Designing a minibinder for a Streptomyces STAS domain protein

A phenylalanine projects from a helix of the target, a STAS domain-containing protein from an unclassified Streptomyces, and the starting minibinder gathers side chains around its ring. All structures here are computed, and every effect on binding is a judgement drawn from a model's rating of the interface, with nothing measured.

Target sequence: MTDQNDSPSRKDRTSTEPGRIRVVGALDQDSVSDGFVQAWLWQQTIRPDGPAEIVVDLDGCTFCDSTGLNILLQARREAVAHGRTVRLVSPRPQLVRILRRTGTIDLFSISLIPTPPAA

Starting binder, 85 residues: SEAAKEYEEIDELYSEIFEAFKAKAKSLSAALRIVRELLRAWGKVTEEEVESIVRAASTGKNPGEIIMIVYRELRLIAERRQAAQ

In silico complex, binder last:
């Protein structure tokens, strides 16, 4: 249904802006089957005026499977080939554990929620 | 420059195809038809180039792959034109 004039709300779906994608819900085989997340990330990494750093905001991403991990790894591979980086912002503990177990965590710049200083 | 303008036009077409796919591409054949129609309306490639792009894009397994192939092909055409100048 695309006859509305309003932009989709962020809580309804994954959203994009120049150099940044906010993933909401799962990053898995079912949610990415149309290839749009992959196509967005790829084009941002290869366009001539593309950003030096592509941000994947994962605060709303509650689940990631091997397909989702492969998408992030492919985006990073393409970014490096074009002199760019991929930053993962606020990955949930499940994704961080996967990155560590697969030995891929150091391939990304990662921004976590800072621990508040001791009061 | 003329090269920078051409790449900007390709990026604009990519965005237009991306939005059309989100709205209308319910099958791979529909996606390829949309690509053909938008390339023709865009008017910056020949009919031979349109069909060559569509043939390459037909190897895509989903709409996202199709549009990535289209972008790659448009960039190659632009590069060849720049080299010929």
């Amino acid at each position: 249904m695309t006859d509305q004039n309003d932009s989709p709300s962020r809580k309804d779906r994954t959203s994009t802006e120049p150099g940044r994608i906010r993933v909401v819900g799962a990053l898995d085989q079912d949610s990415v089957s149309d290839g749009f997340v992959q196509a967005w990330l790829w084009q941002q990494t290869i366009r001539p005026d593309g950003p030096a750093e592509i941000v994947v905001d994962l605060d709303g991403c509650t689940f990631c499977d091997s397909t989702g991990l492969n998408i992030l790894l492919q985006a990073r591979r393409e970014a490096v080939a074009h002199g760019r980086t991929v930053r993962l912002v606020s990955p949930r503990p499940q994704l961080v554990r996967i990155l560590r177990r697969t030995g891929t965590i150091d391939l990304f710049s990662i921004s976590l929620i800072p621990t508040p200083p001791a009061a | 420059s003329e090269a920078a303008k051409e790449y900007e036009e390709i990026d604009e077409l990519y965005s237009e195809i991306f939005e059309a796919f989100k709205a209308k591409a319910k099958s791979l054949s529909a996606a390829l038809r949309i690509v053909r129609e938008l390339l023709r309306a865009w008017g910056k490639v020949t009919e031979e180039e349109v069909e060559s792009i569509v043939r390459a894009a037909s190897t895509g397994k989903n709409p996202g792959e199709i549009i990535m192939i289209v972008y790659r092909e448009l960039r190659l055409i632009a590069e060849r034109r720049q080299a010929a100048q």

That phenylalanine is target Phe36, contacted by binder Phe18, Phe21 and Lys22 from helix 1 and Pro63 from helix 4. The same two binder helices continue along the target helix toward target Arg47 and Pro48 in the following loop. Each mutant is made from the current lead, the best binder so far, and is compared with it.

What does p.Gly64Ser do in helix 4, where the glycine makes a backbone-to-backbone hydrogen bond with target Asp34?

Prediction: The mutant ranks far worse, and the starting design stays. No reliable binding arrangement emerges. The backbones probably approach so closely that even serine's small side chain has no room.

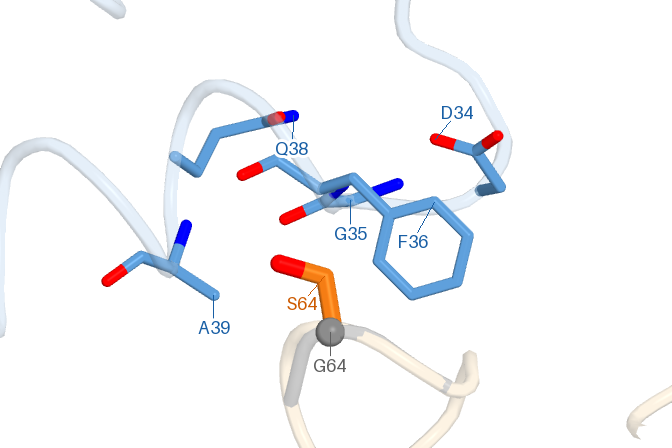
The p.Gly64Ser edit is overlaid on the earlier pose near target Asp34, Gly35 and Phe36, with the old residue gray, the new one orange and target residues blue. Throughout, dashed lines are the polar contacts of just the one model drawn; the text counts only contacts that most of the models share.

Binder Ile67, in helix 4, only grazes target Ala39. How does p.Ile67Leu fare?

Prediction: It ranks better and becomes the current lead. Leucine rests against target Phe36 and Ala39, while binder Asp11 gains packing against target Arg47. Moving the branch point one carbon outward likely lets the same hydrophobic bulk fit the target helix more closely.

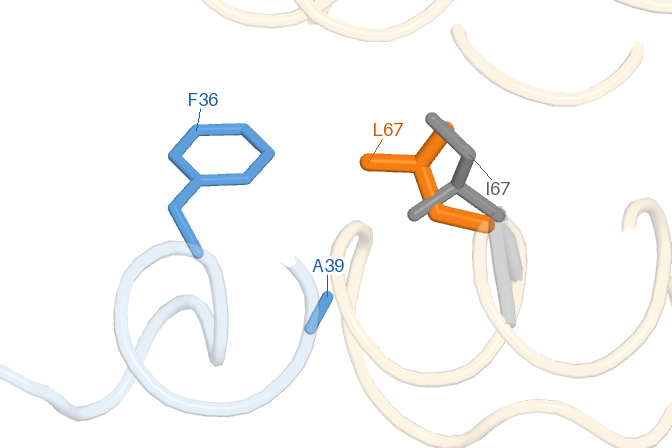
The p.Ile67Leu edit is shown with the binders superposed beside target Phe36 and Ala39.

What follows from p.Lys22Leu + p.Pro63Val, given that both old residues touch target Phe36 and the proline also meets target Asp34?

Prediction: The pair ranks worse and is dropped. Both replacements keep the same partners, so the contacts do not explain the decline, and neither edit can be blamed alone.

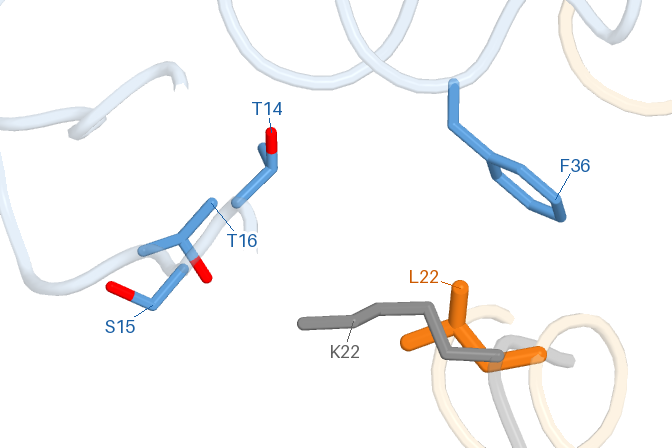
The p.Lys22Leu edit appears with target Thr14, Ser15, Thr16 and Phe36.

In helix 1, binder Asp11 hydrogen-bonds to target Gln43 and forms a salt bridge with target Arg47. What happens with p.Asp11Thr?

Prediction: This mutant ranks worse. Threonine still touches target Arg47, but the salt bridge and hydrogen bond disappear, and binder Leu67 loses contact with target Phe36. A negative charge seems valuable opposite the arginine.

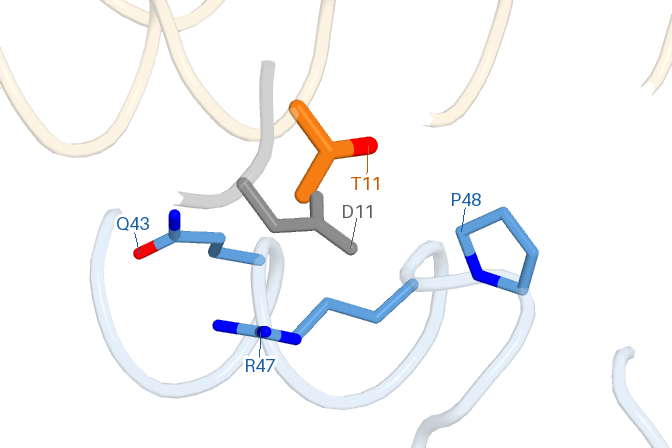
The p.Asp11Thr edit is drawn with target Gln43, Arg47 and Pro48.

How does p.Lys22Val + p.Tyr71Glu compare, replacing the lysine on target Phe36 and the helix 4 tyrosine lying across target Trp42, Gln43 and Ile46?

Prediction: It ranks far worse, and the binder cannot be placed with confidence. A carboxylate may be poorly suited to that largely nonpolar patch, although the valine could contribute too.

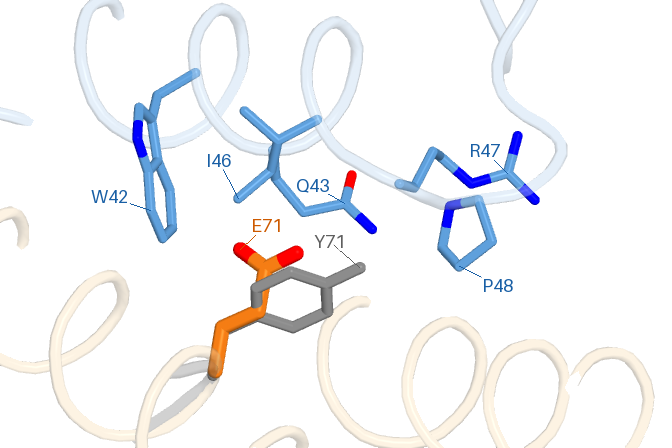
The p.Tyr71Glu edit is overlaid on the earlier pose near target Trp42, Gln43 and Ile46.

Binder Tyr14, in helix 1, leans on target Gln43 and hydrogen-bonds to the backbone of target Ala39. What comes of p.Tyr14Glu?

Prediction: Glutamate ranks far worse, leaving no dependable model of the complex. It likely fails to fill the ring's space and brings a charge where water is scarce.

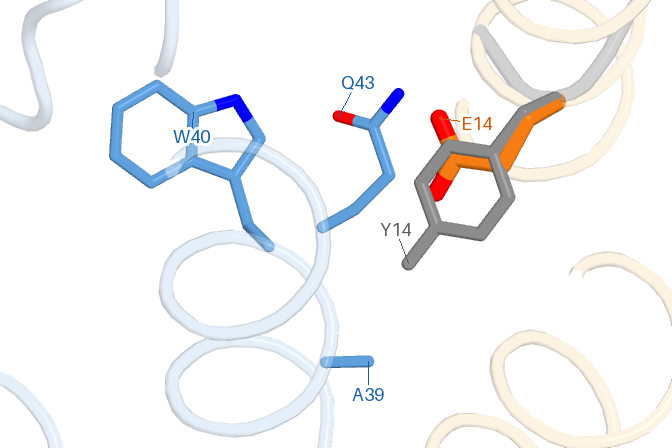
The p.Tyr14Glu edit is overlaid on the earlier pose beside target Ala39, Trp40 and Gln43.

What about p.Tyr14Thr, which offers a smaller hydroxyl-bearing residue where tyrosine meets target Ala39 and Gln43?

Prediction: The ranking is far worse, and the binder's position becomes uncertain. Threonine is probably too short to span the gap between the helices.

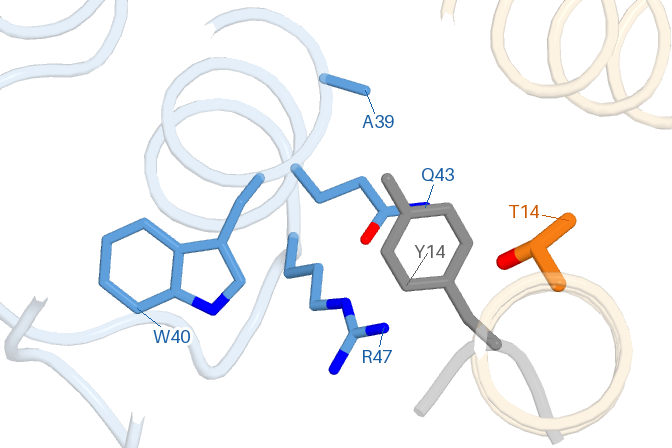
The p.Tyr14Thr edit is shown with target Ala39, Trp40, Gln43 and Arg47.

Binder Leu67 sits against target Phe36 and Ala39. How does p.Leu67Phe rank?

Prediction: Far worse, so leucine stays. With no trustworthy pose to inspect, the likeliest explanation is that a rigid ring crowds a space suited to leucine.

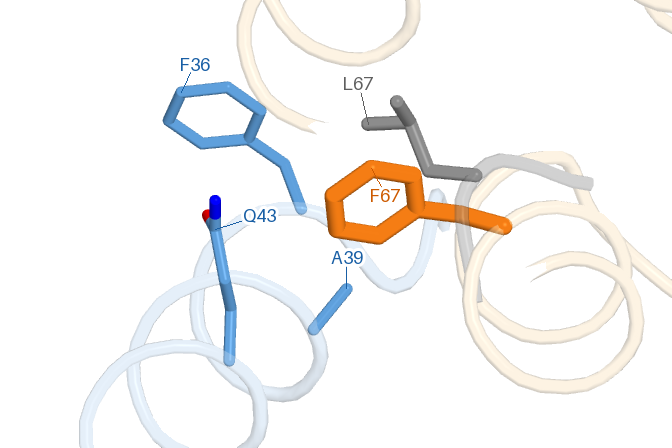
The p.Leu67Phe edit appears beside target Phe36, Ala39 and Gln43.

What is the effect of p.Tyr71Phe, which removes the hydroxyl from the ring contacting target Trp42, Gln43 and Ile46?

Prediction: The mutant ranks far worse and finds no convincing seat on the target. The hydroxyl appears to matter, but the tyrosine shows no hydrogen bond to the target, so the contacts leave this large effect unexplained.

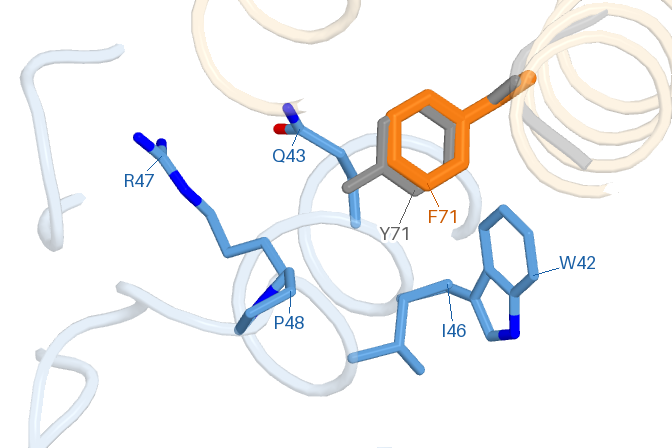
The p.Tyr71Phe edit is drawn with target Trp42, Gln43 and Ile46.

Where does p.Tyr14Gln land, putting an amide in place of the ring that reaches target Ala39 and Gln43?

Prediction: It ranks far worse than the current lead. Glutamine only brushes target Gln43, binder Asp11 loses its hydrogen bond to that residue, and binder Tyr7 leaves target Pro48. A large ring at binder position 14 may help seat this whole stretch of helix 1.

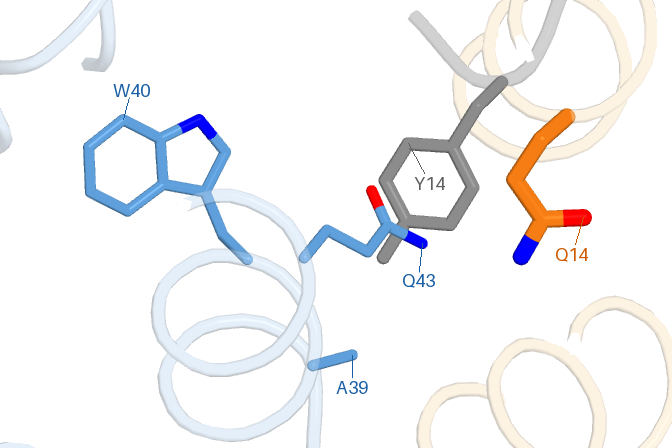
The p.Tyr14Gln edit is shown near target Ala39, Trp40 and Gln43.

Binder Lys22 touches target Phe36, while binder Leu28 in helix 2 has no consistent target partner. What does p.Lys22Glu + p.Leu28Lys do?

Prediction: Together the edits rank far worse. Glutamate still touches target Phe36 and the new lysine finds no regular partner, so the contacts offer no explanation. The charge reversal or a disturbance of the binder's own fold could be responsible.

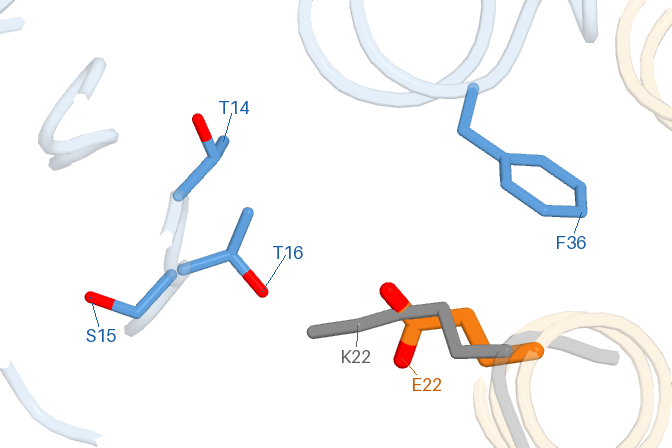
The p.Lys22Glu edit appears with target Thr14, Ser15, Thr16 and Phe36.

What if p.Tyr71Asp replaces the ring on target Trp42, Gln43 and Ile46?

Prediction: Aspartate ranks far worse, with no well-defined complex. A short, charged side chain presumably cannot cover the tryptophan and isoleucine as tyrosine does.

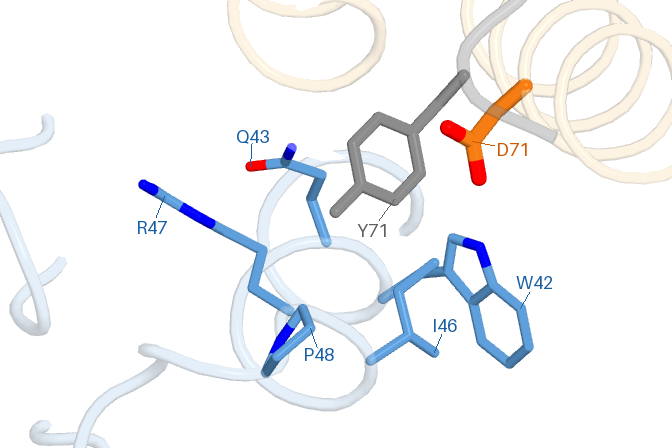
The p.Tyr71Asp edit is drawn beside target Trp42, Gln43 and Ile46.

Binder Lys26 lies in a loop and makes no lasting target contact. How does p.Lys26Arg fare?

Prediction: The ranking is essentially unchanged, and the edit is not kept. Arginine makes no lasting contact either, as might be expected for a conservative swap outside the interface.

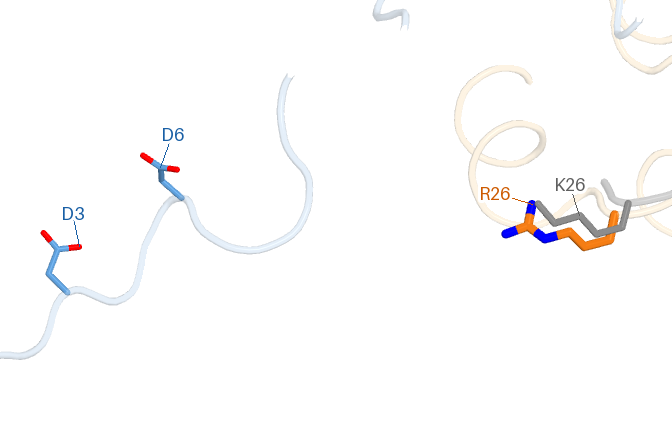
The p.Lys26Arg edit is shown with target Asp3 and Asp6.

What results from p.Tyr14Val, a nonpolar replacement for the tyrosine against target Ala39 and Gln43?

Prediction: Valine ranks far worse, and the binder's placement is unreliable. Hydrophobic character apparently does little here without enough reach and surface.

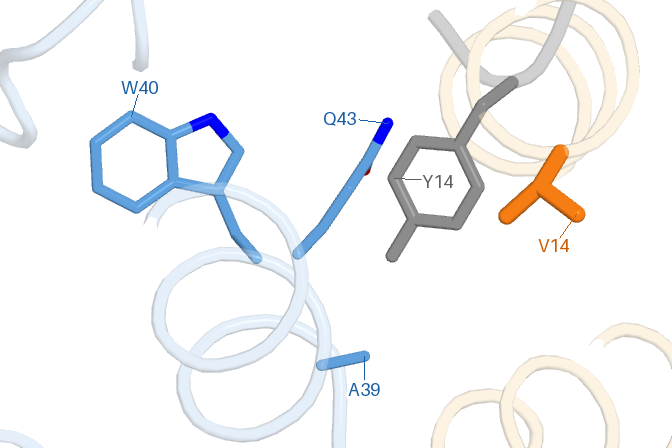
The p.Tyr14Val edit appears near target Ala39, Trp40 and Gln43.

What results from p.Tyr14Trp, which sets an indole where tyrosine touches target Gln43 and bonds to the backbone of target Ala39?

Prediction: This mutant ranks better and takes over as the current lead. The hydrogen bond is gone, but tryptophan lies against target Ala39, Trp40 and Gln43. Taken with the other replacements here, this suggests that a broad aromatic face matters more than that bond.

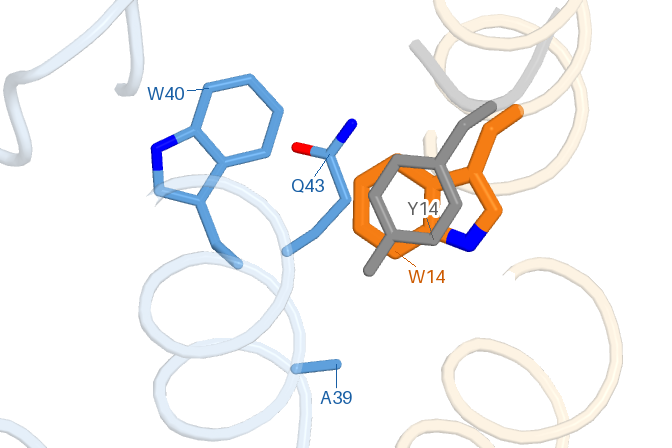
The p.Tyr14Trp edit is drawn with target Ala39, Trp40 and Gln43.

Binder Leu67 contacts target Phe36 and Ala39, and binder Tyr71 now meets target Arg47 as well as Trp42, Gln43 and Ile46. How does p.Leu67Glu + p.Tyr71Trp compare?

Prediction: The combination ranks far worse and yields no credible pose. A charge buried beside target Phe36, an oversized ring at binder position 71, or both could be the cause.

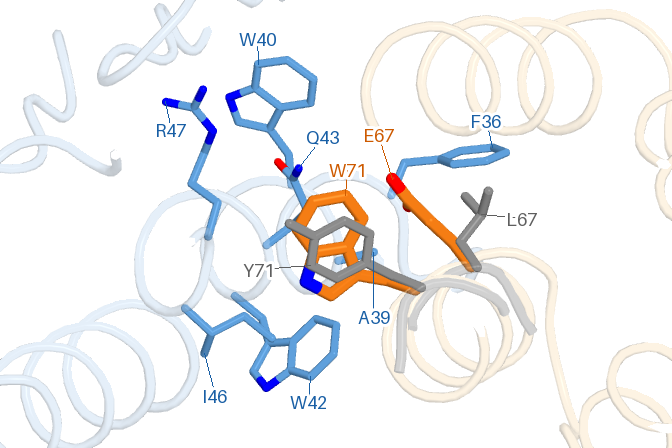
The edits p.Leu67Glu + p.Tyr71Trp are overlaid on the earlier pose near target Phe36, Ala39, Trp42 and Ile46.

In helix 1, binder Ser15 skims target Trp40 and binder Phe21 rests on target Phe36. What happens with p.Ser15Val + p.Phe21Ile?

Prediction: The pair ranks better, and both edits pass into the current lead. Valine presses against target Trp40, and isoleucine keeps the contact with target Phe36. Meanwhile binder Leu67 loses target Ala39, and binder Arg75 loses a hydrogen bond to the backbone of target Ile46. Added nonpolar cover on the tryptophan may outweigh those losses, but neither edit is tested alone.

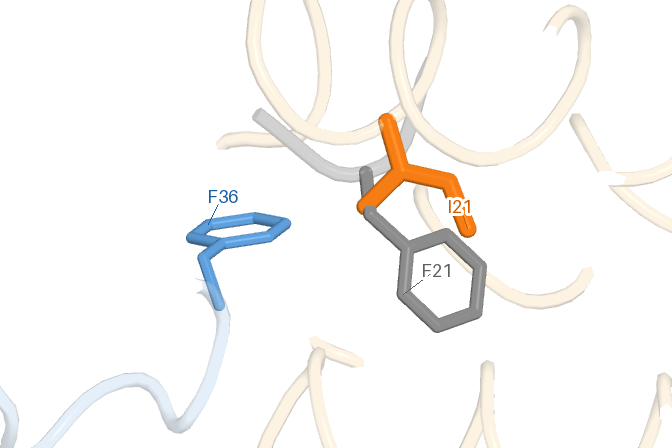
The p.Phe21Ile edit is shown beside target Phe36.

What does p.Met68Glu do in helix 4, where methionine lies against target Ala39 and Trp42?

Prediction: It ranks about level with the current lead, which keeps methionine. Glutamate touches the same residues, perhaps using its methylene groups while its charge stays in water.

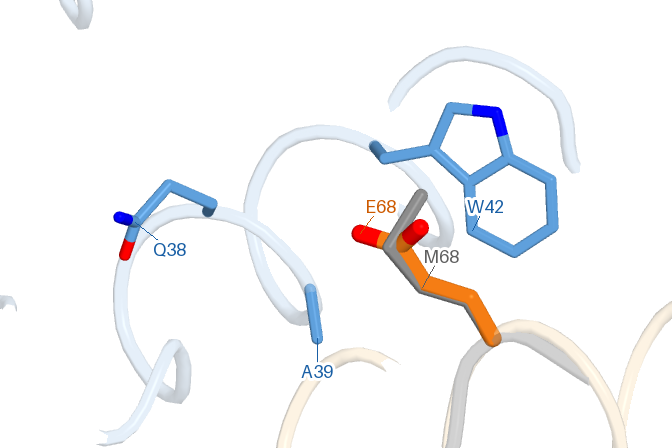
The p.Met68Glu edit appears with target Gln38, Ala39 and Trp42.

Binder Lys22 now hydrogen-bonds to the backbone of target Thr14 besides touching target Phe36, and binder Tyr71 covers target Trp42, Gln43 and Ile46. Where does p.Lys22Leu + p.Tyr71Met land?

Prediction: It ranks worse and is set aside. Leucine keeps target Phe36 but loses the hydrogen bond, and methionine no longer reaches target Ile46. Binder Tyr7 and Arg75 both leave target Pro48, and binder Glu8 comes near the like charge of target Asp49. That end of the interface seems to loosen, though each edit's share is unknown.

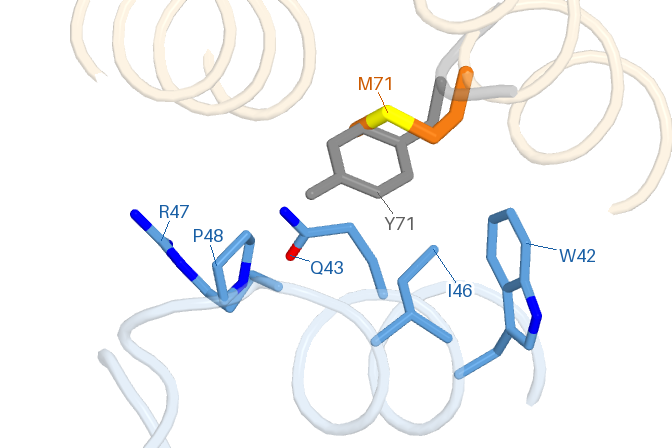
The p.Tyr71Met edit is drawn with target Trp42, Gln43, Ile46 and Pro48.

The best design overall carries p.Tyr14Trp + p.Ser15Val + p.Phe21Ile + p.Ile67Leu. It ranks far better than the start, and its interface is predicted with confidence.

Final binder: SEAAKEYEEIDELWVEIFEAIKAKAKSLSAALRIVRELLRAWGKVTEEEVESIVRAASTGKNPGEILMIVYRELRLIAERRQAAQ

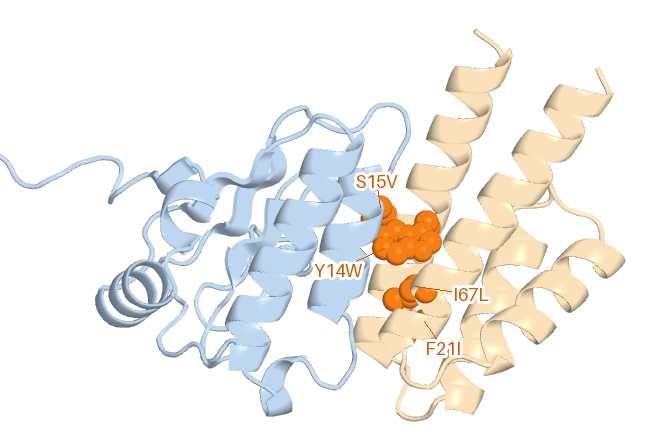
The whole final complex shows the target in pale blue and the binder in pale orange, with side chains that differ from the start as orange spheres.

What does this target want from a binder?

The predictions favor nonpolar cover along the target helix, anchored by aromatic residues at binder positions 14 and 71. At 14, tryptophan ranks above tyrosine and spans target Ala39, Trp40 and Gln43. At 71, they favor tyrosine over target Trp42, Gln43 and Ile46, and even phenylalanine is a poor substitute. Binder Phe18, Ile21, Lys22, Pro63 and Leu67 surround target Phe36, while binder Val15 covers target Trp40, though the valine and isoleucine are supported only as a pair.

At the ends of the site, the predictions favor binder Gly64 against the backbone of target Asp34, and binder Asp11 opposite target Gln43 and Arg47. Keeping binder Lys22 looks prudent, although it is never edited alone. Binder positions 26 and 68 tolerate the replacements tried. The predictions argue against small or nonaromatic residues at binder position 14, serine at 64, a bulky ring at 67 and an acidic side chain at 71.